# Mutating a nanobody against an XRE family regulator

A lone tryptophan, the only one in the target sequence, lies in a largely helical site rich in lysine and arginine. The target is an XRE family transcriptional regulator, possibly just one domain of it, and the binder is a nanobody with the usual recognition loops, CDR1, CDR2 and CDR3.

Target sequence: MKTAIDERILSLPRYLKKNGKIKRIQEFYDEVGISKQRFNKIKKQDISDINAHFTVEQIHKIGKAYDIDFNWIFGRADAEIKTKSKQ

Starting nanobody: EVQLVESGGGLVQAGGFLRLSCELRGSLFGGYYYAWFRQAPGKEREFVAGMQFDTDYAEFVKGRFTISRDNAKSTVYLQMSSLKPEDTAIYFCARESGDGDLGPESGYAYWGRGTQVTVSS

Predicted complex (target, then binder):
């Protein structure tokens, strides 16, 4: 399922670095448990790479490590990319 | 071979609008960061707008331009409104290198040839 889910996750390293949550993109790869090569395969996806996408385990690690709203990851229209830190 | 092809430029009067298009060929459009830059004669090329999922705008845009994308058409758009003579420039489309670069200051590996926008008084 090459989806808005994958595209949203592909944007996270940039967002996290821009907002000071990580200093280097490699931190994202290490935390999530994905290689740079696999991440770039998902980014470069074409018809010959029909099943290149993030796994449920990787999505879980993203939400837990960076407090990303799972509603945003799964594309709810009213969800924002911001972390769900609440008082 | 990766190519970015801009179109939609032209001559328009101040206060007018244009929509620029940038079609990616030779690669999947995917989750890359795409940007529009512009360069007026005698000036350095400057960032205008960019996006991956979220968007970035230069300060001078002030809500007059909107960047968007259509993944089905492998195209990035720049909707320009309230155009001023100062917006006269060649507008270039660019795509990040693919190393997980992070926005306006990122390295850009692919550039279009540009499309001229001329705003008359």
């Amino acid at each position: 399922m090459k989806t808005a889910i994958d595209e949203r996750i592909l944007s996270l390293p940039r967002y996290l670095k821009k907002n000071g949550k990580i200093k280097r993109i490699q931190e994202f790869y290490d935390e999530v448990g994905i290689s740079k090569q696999r991440f770039n395969k998902i980014k470069k996806q074409d018809i010959s790479d029909i099943n290149a996408h993030f796994t449920v385990e990787q999505i879980h690690k993203i939400g837990k490590a960076y407090d990303i709203d799972f509603n945003w990851i799964f594309g709810r229209a009213d969800a924002e990319i911001k972390t769900k830190s609440k008082q | 071979e990766v190519q970015l092809v801009e179109s939609g430029g032209g001559l328009v009067q101040a206060g007018g609008f244009l929509r620029l298009s940038c079609e990616l060929r030779g690669s999947l459009f995917g989750g890359y960061y795409y940007a529009w830059f512009r360069q007026a004669p005698g000036k350095e090329r400057e960032f205008v707008a960019g996006m991956q999922f979220d968007t970035d705008y230069a300060e001078f845009v002030k809500g007059r331009f909107t960047i968007s994308r259509d993944n089905a058409k492998s195209t990035v758009y720049l909707q320009m409104s309230s155009l001023k003579p100062e917006d006269t420039a060649i507008y270039f489309c660019a795509r990040e290198s693919g190393d997980g670069d992070l926005g306006p200051e990122s390295g850009y590996a692919y550039w279009g040839r540009g499309t001229q926008v001329t705003v008359s008084s």

Every structure here, and every mutation's effect, is inferred from computer predictions rather than measured. Each mutant is made from the best design so far, the incumbent, and compared with it.

## Alanine in place of Gly107

Does a methyl group matter at the nanobody's Gly107, in CDR3? The starting design has no reliable placement on the target, so none of its residues has known partners.

The ranking stays about level, and the starting design is kept. The mutant's placement is also uncertain, leaving no contacts to interpret.

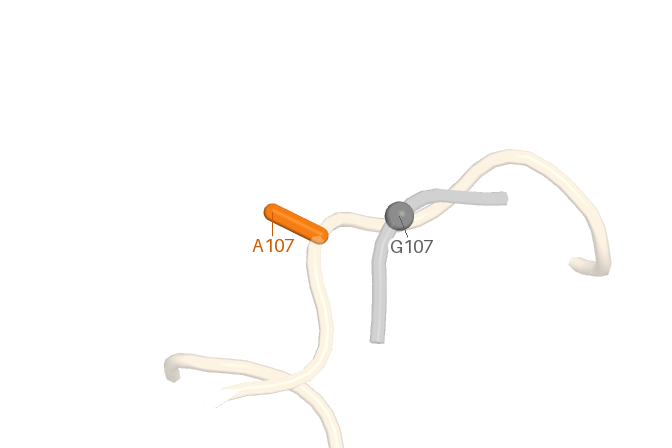
Alanine in place of Gly107, with no target residue near enough to draw; close-ups show old side chains in gray, new ones in orange and target residues in blue. In every panel, a dashed line is a polar contact in that particular model; the text follows the consensus of the predictions, so the two can differ.

## Serine in place of Asp56

What happens when Asp56 in CDR2, its partners unknown, becomes a small, neutral serine?

The mutation is predicted to weaken binding. No clear docking emerges, though losing an acid may be costly against such a positively charged site.

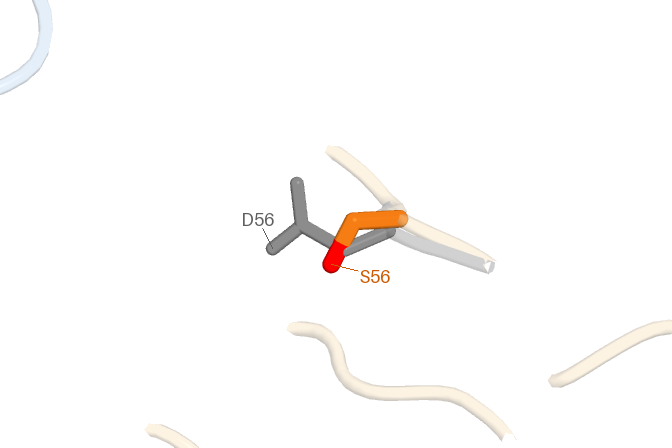
Serine in place of Asp56, with the old binder overlaid on the new pose and no target residue near enough to draw.

## Glutamine in place of Glu96

Can glutamine stand in for CDR3's Glu96, which has no assignable contacts?

This mutant ranks lower and still has no settled position. Glutamine keeps roughly the same shape, which suggests that the charge matters.

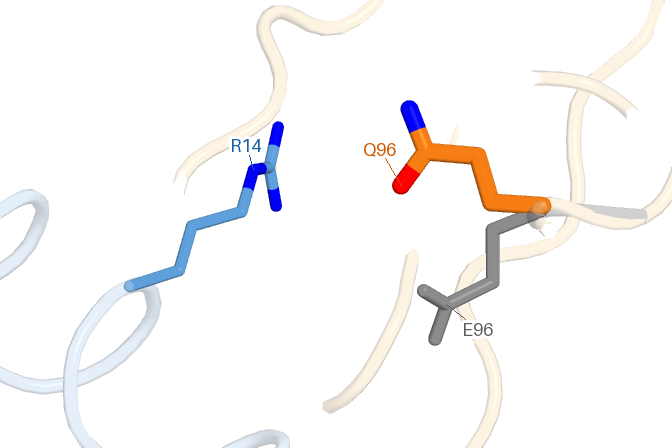
Glutamine in place of Glu96 near target Arg14, with the old binder overlaid on the new pose.

## Alanine in place of Tyr33

What comes of trimming CDR1's Tyr33, also without known partners, to alanine?

Predicted binding weakens. The docking remains unclear, so it is only a guess that the ring supplies useful packing surface.

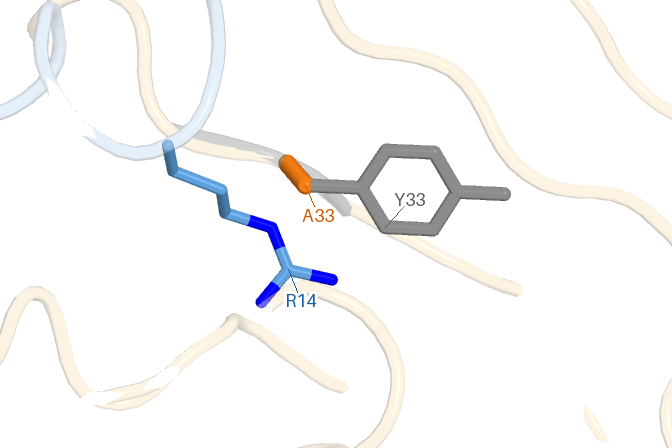
Alanine in place of Tyr33 near target Arg14, with the old binder overlaid on the new pose.

## Aspartate in place of Phe53

How does an acid fare instead of Phe53, a hydrophobic CDR2 residue whose contacts are unresolved?

It ranks lower, again without a trustworthy placement. Negative charge apparently does not help everywhere, even against a basic site.

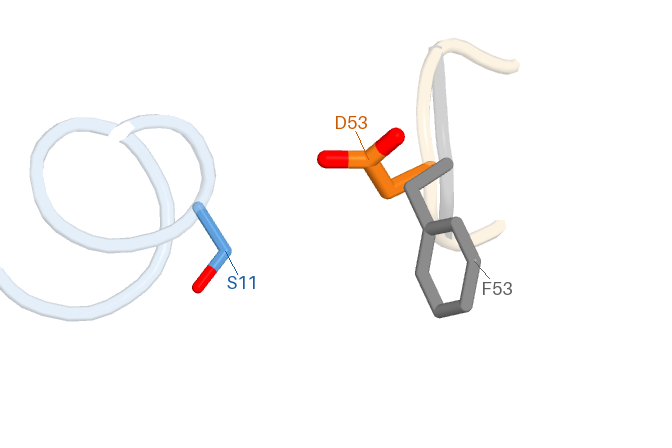
Aspartate in place of Phe53 near target Ser11, with the old binder overlaid on the new pose.

## Valine in place of Phe53

And if the same phenylalanine becomes valine, smaller but still nonpolar?

The ranking hardly moves, so Phe53 stays. Valine rests against the target's Ser11 and Ile81. Taken with the aspartate result, this suggests that hydrophobicity matters more here than the ring.

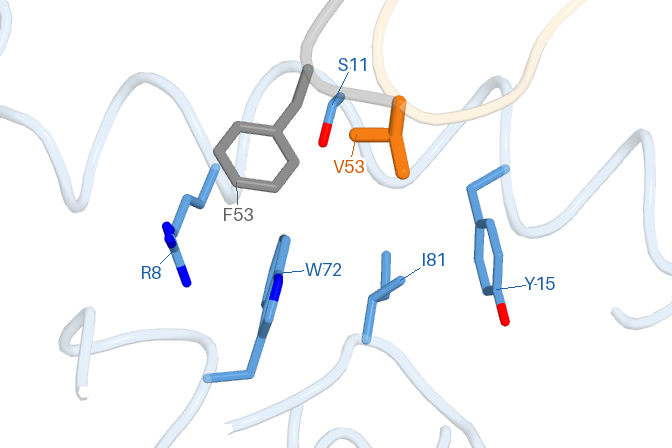
Valine in place of Phe53, with target Arg8, Ser11, Tyr15, Trp72 and Ile81.

## Aspartate in place of Glu96

Does length matter at the nanobody's Glu96, still without defined partners? Aspartate keeps the charge on a side chain one carbon shorter.

Binding is predicted to weaken. The shorter reach may be responsible, but there is no dependable pose to confirm it.

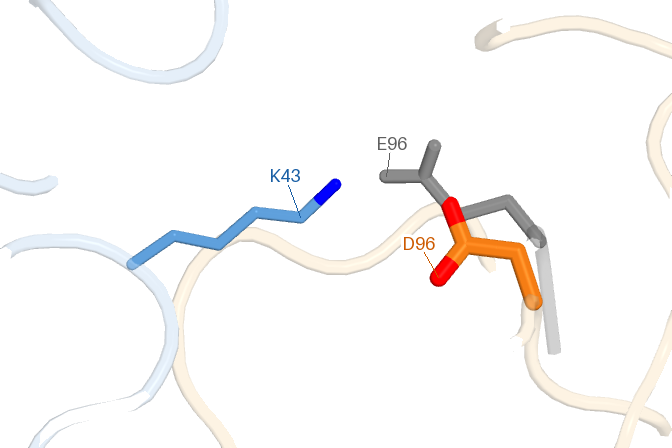
Aspartate in place of Glu96, with target Lys43.

## Serine in place of Leu28

What if Leu28 in CDR1, with no established contacts, gives way to a small, polar serine?

The mutant ranks far higher and becomes the incumbent. The nanobody now takes a defined position, with Ser28 hydrogen bonding to the target's Lys2 and the backbone of its Gln45. A hydroxyl probably suits this polar patch better than leucine's hydrocarbon side chain, which cannot form such bonds.

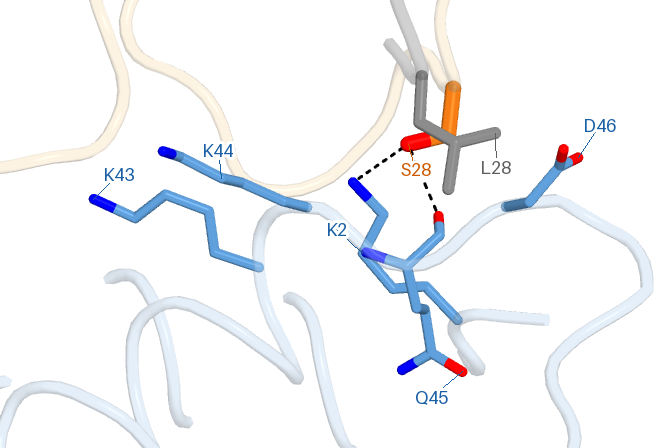
Serine in place of Leu28, with target Lys2, Lys43, Lys44, Gln45 and Asp46.

## Isoleucine in place of Phe29

Next door in CDR1, Phe29 only grazes the target's Lys2. What does isoleucine do there?

It is predicted to weaken binding sharply. Ile29 finds no consistent partner, Ser28 loses its bond to target Lys2 while settling against Asp46, and the salt bridges from binder Asp54 to Lys18 and binder Asp99 to Lys44 disappear. Phenylalanine may support the loop's shape, which would let it matter with little direct contact.

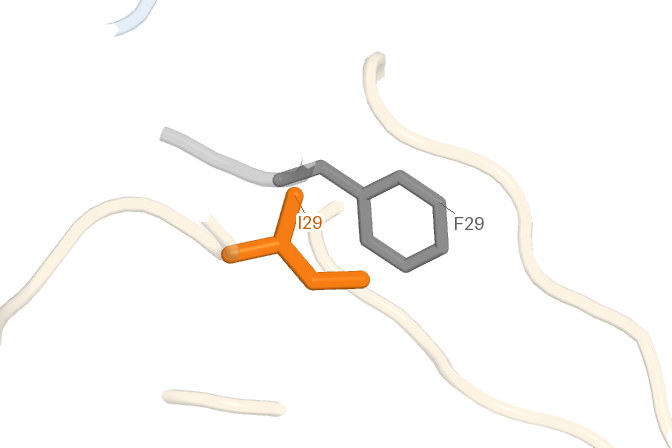
Isoleucine in place of Phe29, with no target residue near enough to draw.

## Leucine in place of Asp101

CDR3's Asp101 lies against the target's nonpolar Ile25. How does leucine compare?

Predicted binding is essentially unchanged, and Asp101 is retained. Leucine merely brushes target Arg14, so the hydrophobic pairing one might expect does not appear.

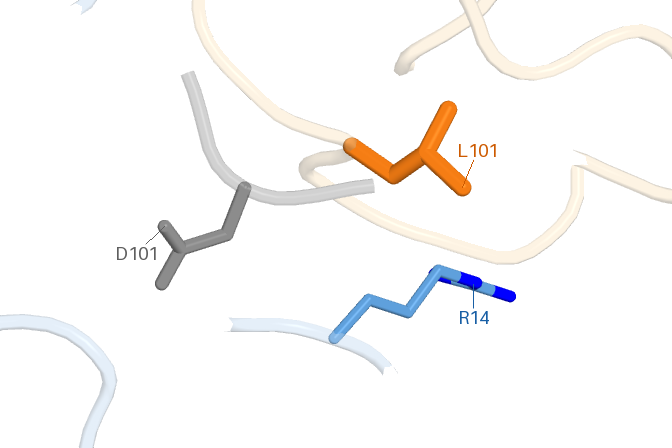
Leucine in place of Asp101 near target Arg14, with the old binder overlaid on the new pose.

## Leucine in place of Asp54

In CDR2, Asp54 forms salt bridges with the target's Arg14 and Lys18. What follows when leucine replaces it?

The mutation is predicted to strengthen binding and joins Ser28 in the new incumbent. Leu54 nestles against target Ser11, Tyr15 and Trp72, and the nanobody shifts. Its Glu96 gains a salt bridge to Arg14, while its Ser28 and Gly31 hydrogen bond to the backbones of Lys44 and Lys43, respectively. CDR1's earlier bonds to target Lys2 and Gln45 are lost.

Covering the aromatic patch plausibly outweighs the old salt bridges, although the rearranged contacts may contribute too.

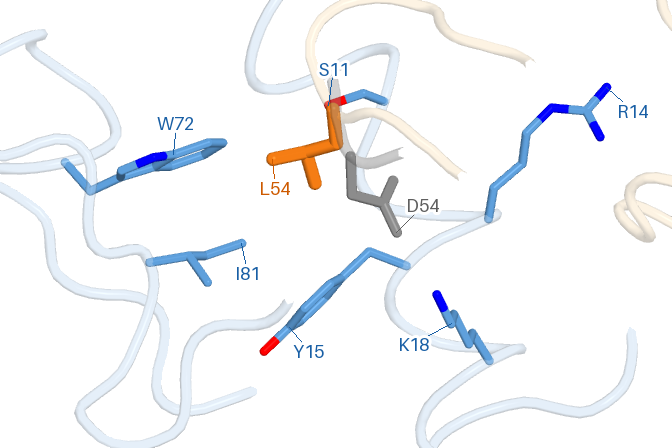
Leucine in place of Asp54, with target Ser11, Arg14, Tyr15, Lys18, Trp72 and Ile81.

## Alanine in place of Gly31

The backbone of CDR1's Gly31 hydrogen bonds to that of target Lys43. What does an added methyl group change?

The mutant ranks lower. Yet the bond survives, Ala31 touches target Gln45, and the backbone of binder Asp99 gains a bond to Lys36. These contacts do not explain the drop; perhaps the loop prefers glycine's conformational freedom.

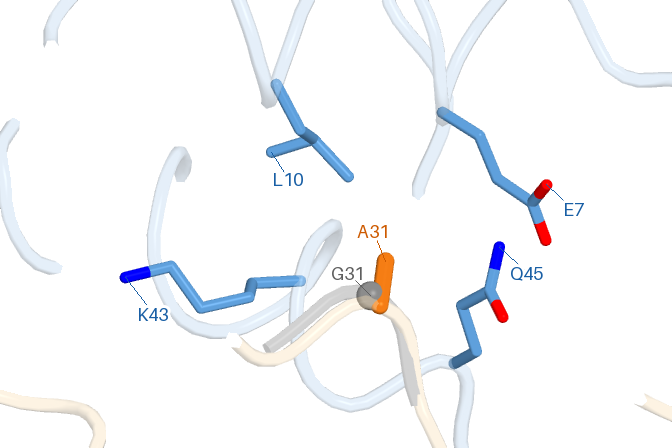
Alanine in place of Gly31, with target Glu7, Leu10, Lys43 and Gln45.

## Phenylalanine in place of Gln52

Gln52 in CDR2 hydrogen bonds to the backbone of target Leu10 and leans on Ser11. How does an aromatic ring fare here?

It ranks far lower. Phe52 meets target Glu7 and Leu10, and the nanobody moves. Salt bridges form elsewhere, but CDR1 loses its bonds to the target's Lys43 and Lys44 backbone, along with Tyr32's packing against Lys43. The bulky ring cannot replace glutamine's hydrogen bond and probably pushes the loops out of alignment.

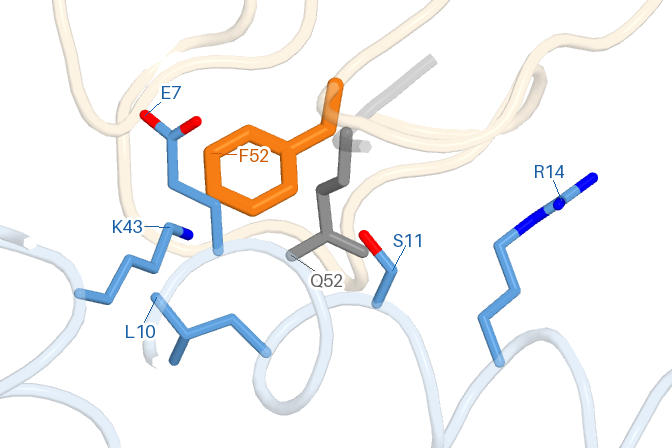
Phenylalanine in place of Gln52, with target Glu7, Leu10, Ser11, Arg14 and Lys43.

## Arginine in place of Tyr33

The incumbent's Tyr33 sits against target Arg14. What happens with arginine at this CDR1 position?

Predicted binding weakens. Arg33 still touches Arg14, bringing like charges together, and binder Glu96 loses its salt bridge to that target residue. Repulsion is the likely cause.

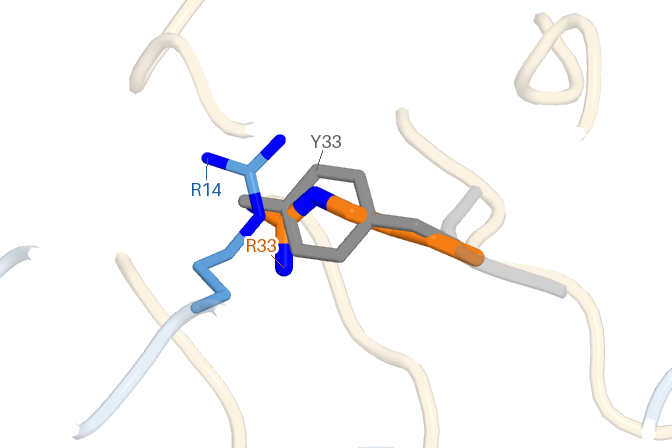
Arginine in place of Tyr33, with target Arg14.

## Aspartate in place of Glu96, on a different incumbent

CDR3's Glu96 now forms salt bridges with both Arg14 and Lys43 of the target. How does the shorter acid do in this setting?

The mutant ranks far lower. Asp96 holds only Lys43, and despite some new contacts elsewhere, binder Gly31 loses its backbone bond and Leu54 leaves target Ser11. Glutamate's extra carbon seems necessary to reach both basic partners.

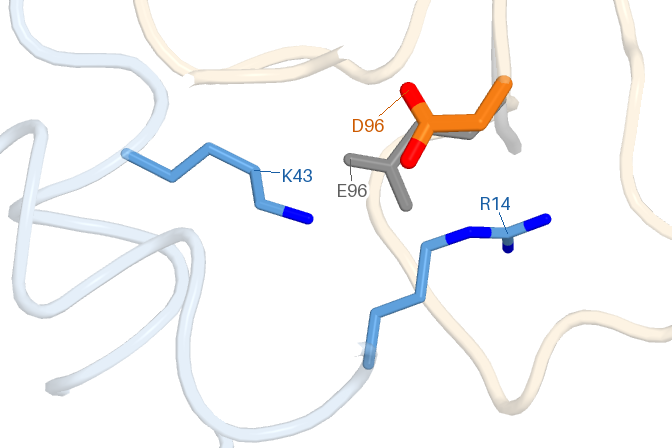
Aspartate in place of Glu96, with target Arg14 and Lys43.

## Tryptophan in place of Tyr33

Does a larger ring make a difference where the nanobody's Tyr33 meets target Arg14?

The two designs rank about equally, and tyrosine stays. Trp33 also lies against Arg14, and added contacts elsewhere bring no clear benefit. Given the alanine and arginine results, an aromatic face is probably what counts, since either ring can pair with arginine's flat, charged tip.

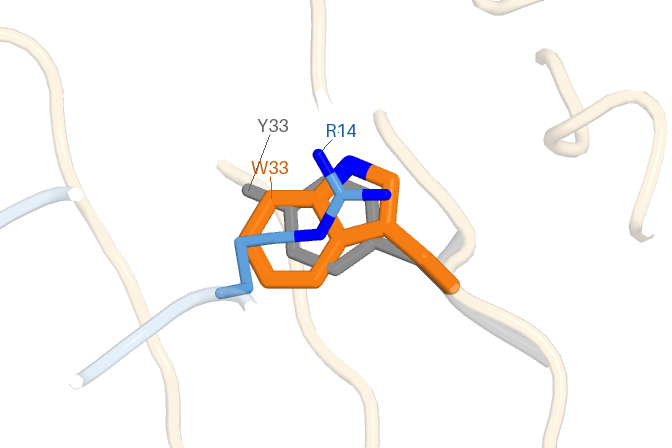
Tryptophan in place of Tyr33, with target Arg14.

## The resulting design

The best design overall carries serine in place of Leu28 and leucine in place of Asp54. It ranks far higher than the start, though its interface is predicted with only moderate confidence.

Final nanobody: EVQLVESGGGLVQAGGFLRLSCELRGSSFGGYYYAWFRQAPGKEREFVAGMQFLTDYAEFVKGRFTISRDNAKSTVYLQMSSLKPEDTAIYFCARESGDGDLGPESGYAYWGRGTQVTVSS

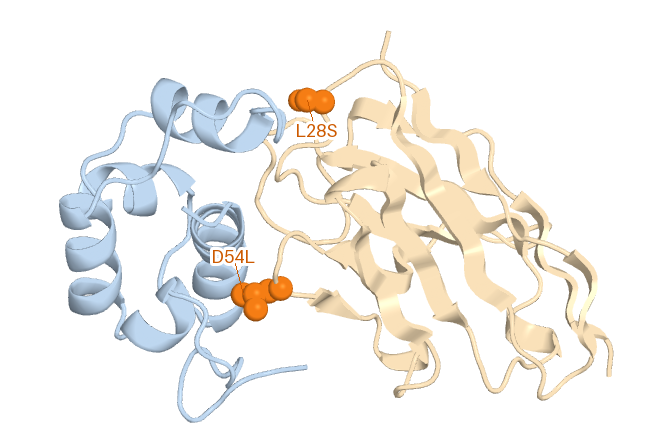
The whole final complex, with the target in pale blue, the binder in pale orange and the changed side chains, Ser28 and Leu54, as orange spheres.

## What this target wants from a binder

The predictions favor nonpolar side chains at binder positions 53 and 54, covering the patch around target Trp72. Around target Arg14, they favor an aromatic ring at binder position 33 and a glutamate at 96, long enough to reach Lys43 as well. The binder's Leu102 also lies against Pro13, Arg14, Lys17 and Ile25, though no mutant tests it.

Along the target's backbone, the preferred hydrogen-bonding partners are the binder's Ser28, Gly31 and Gln52. The predictions also favor keeping binder Asp56, which pairs with Lys18, and Phe29, despite its slight contact.

They disfavor a positive charge or a missing ring at binder position 33, an acid at 53, a bulky ring at 52, even a methyl at 31, and shortening or neutralizing Glu96. On this basic surface, acids appear most useful where they reach the right partners and leave the aromatic patch to hydrophobic residues.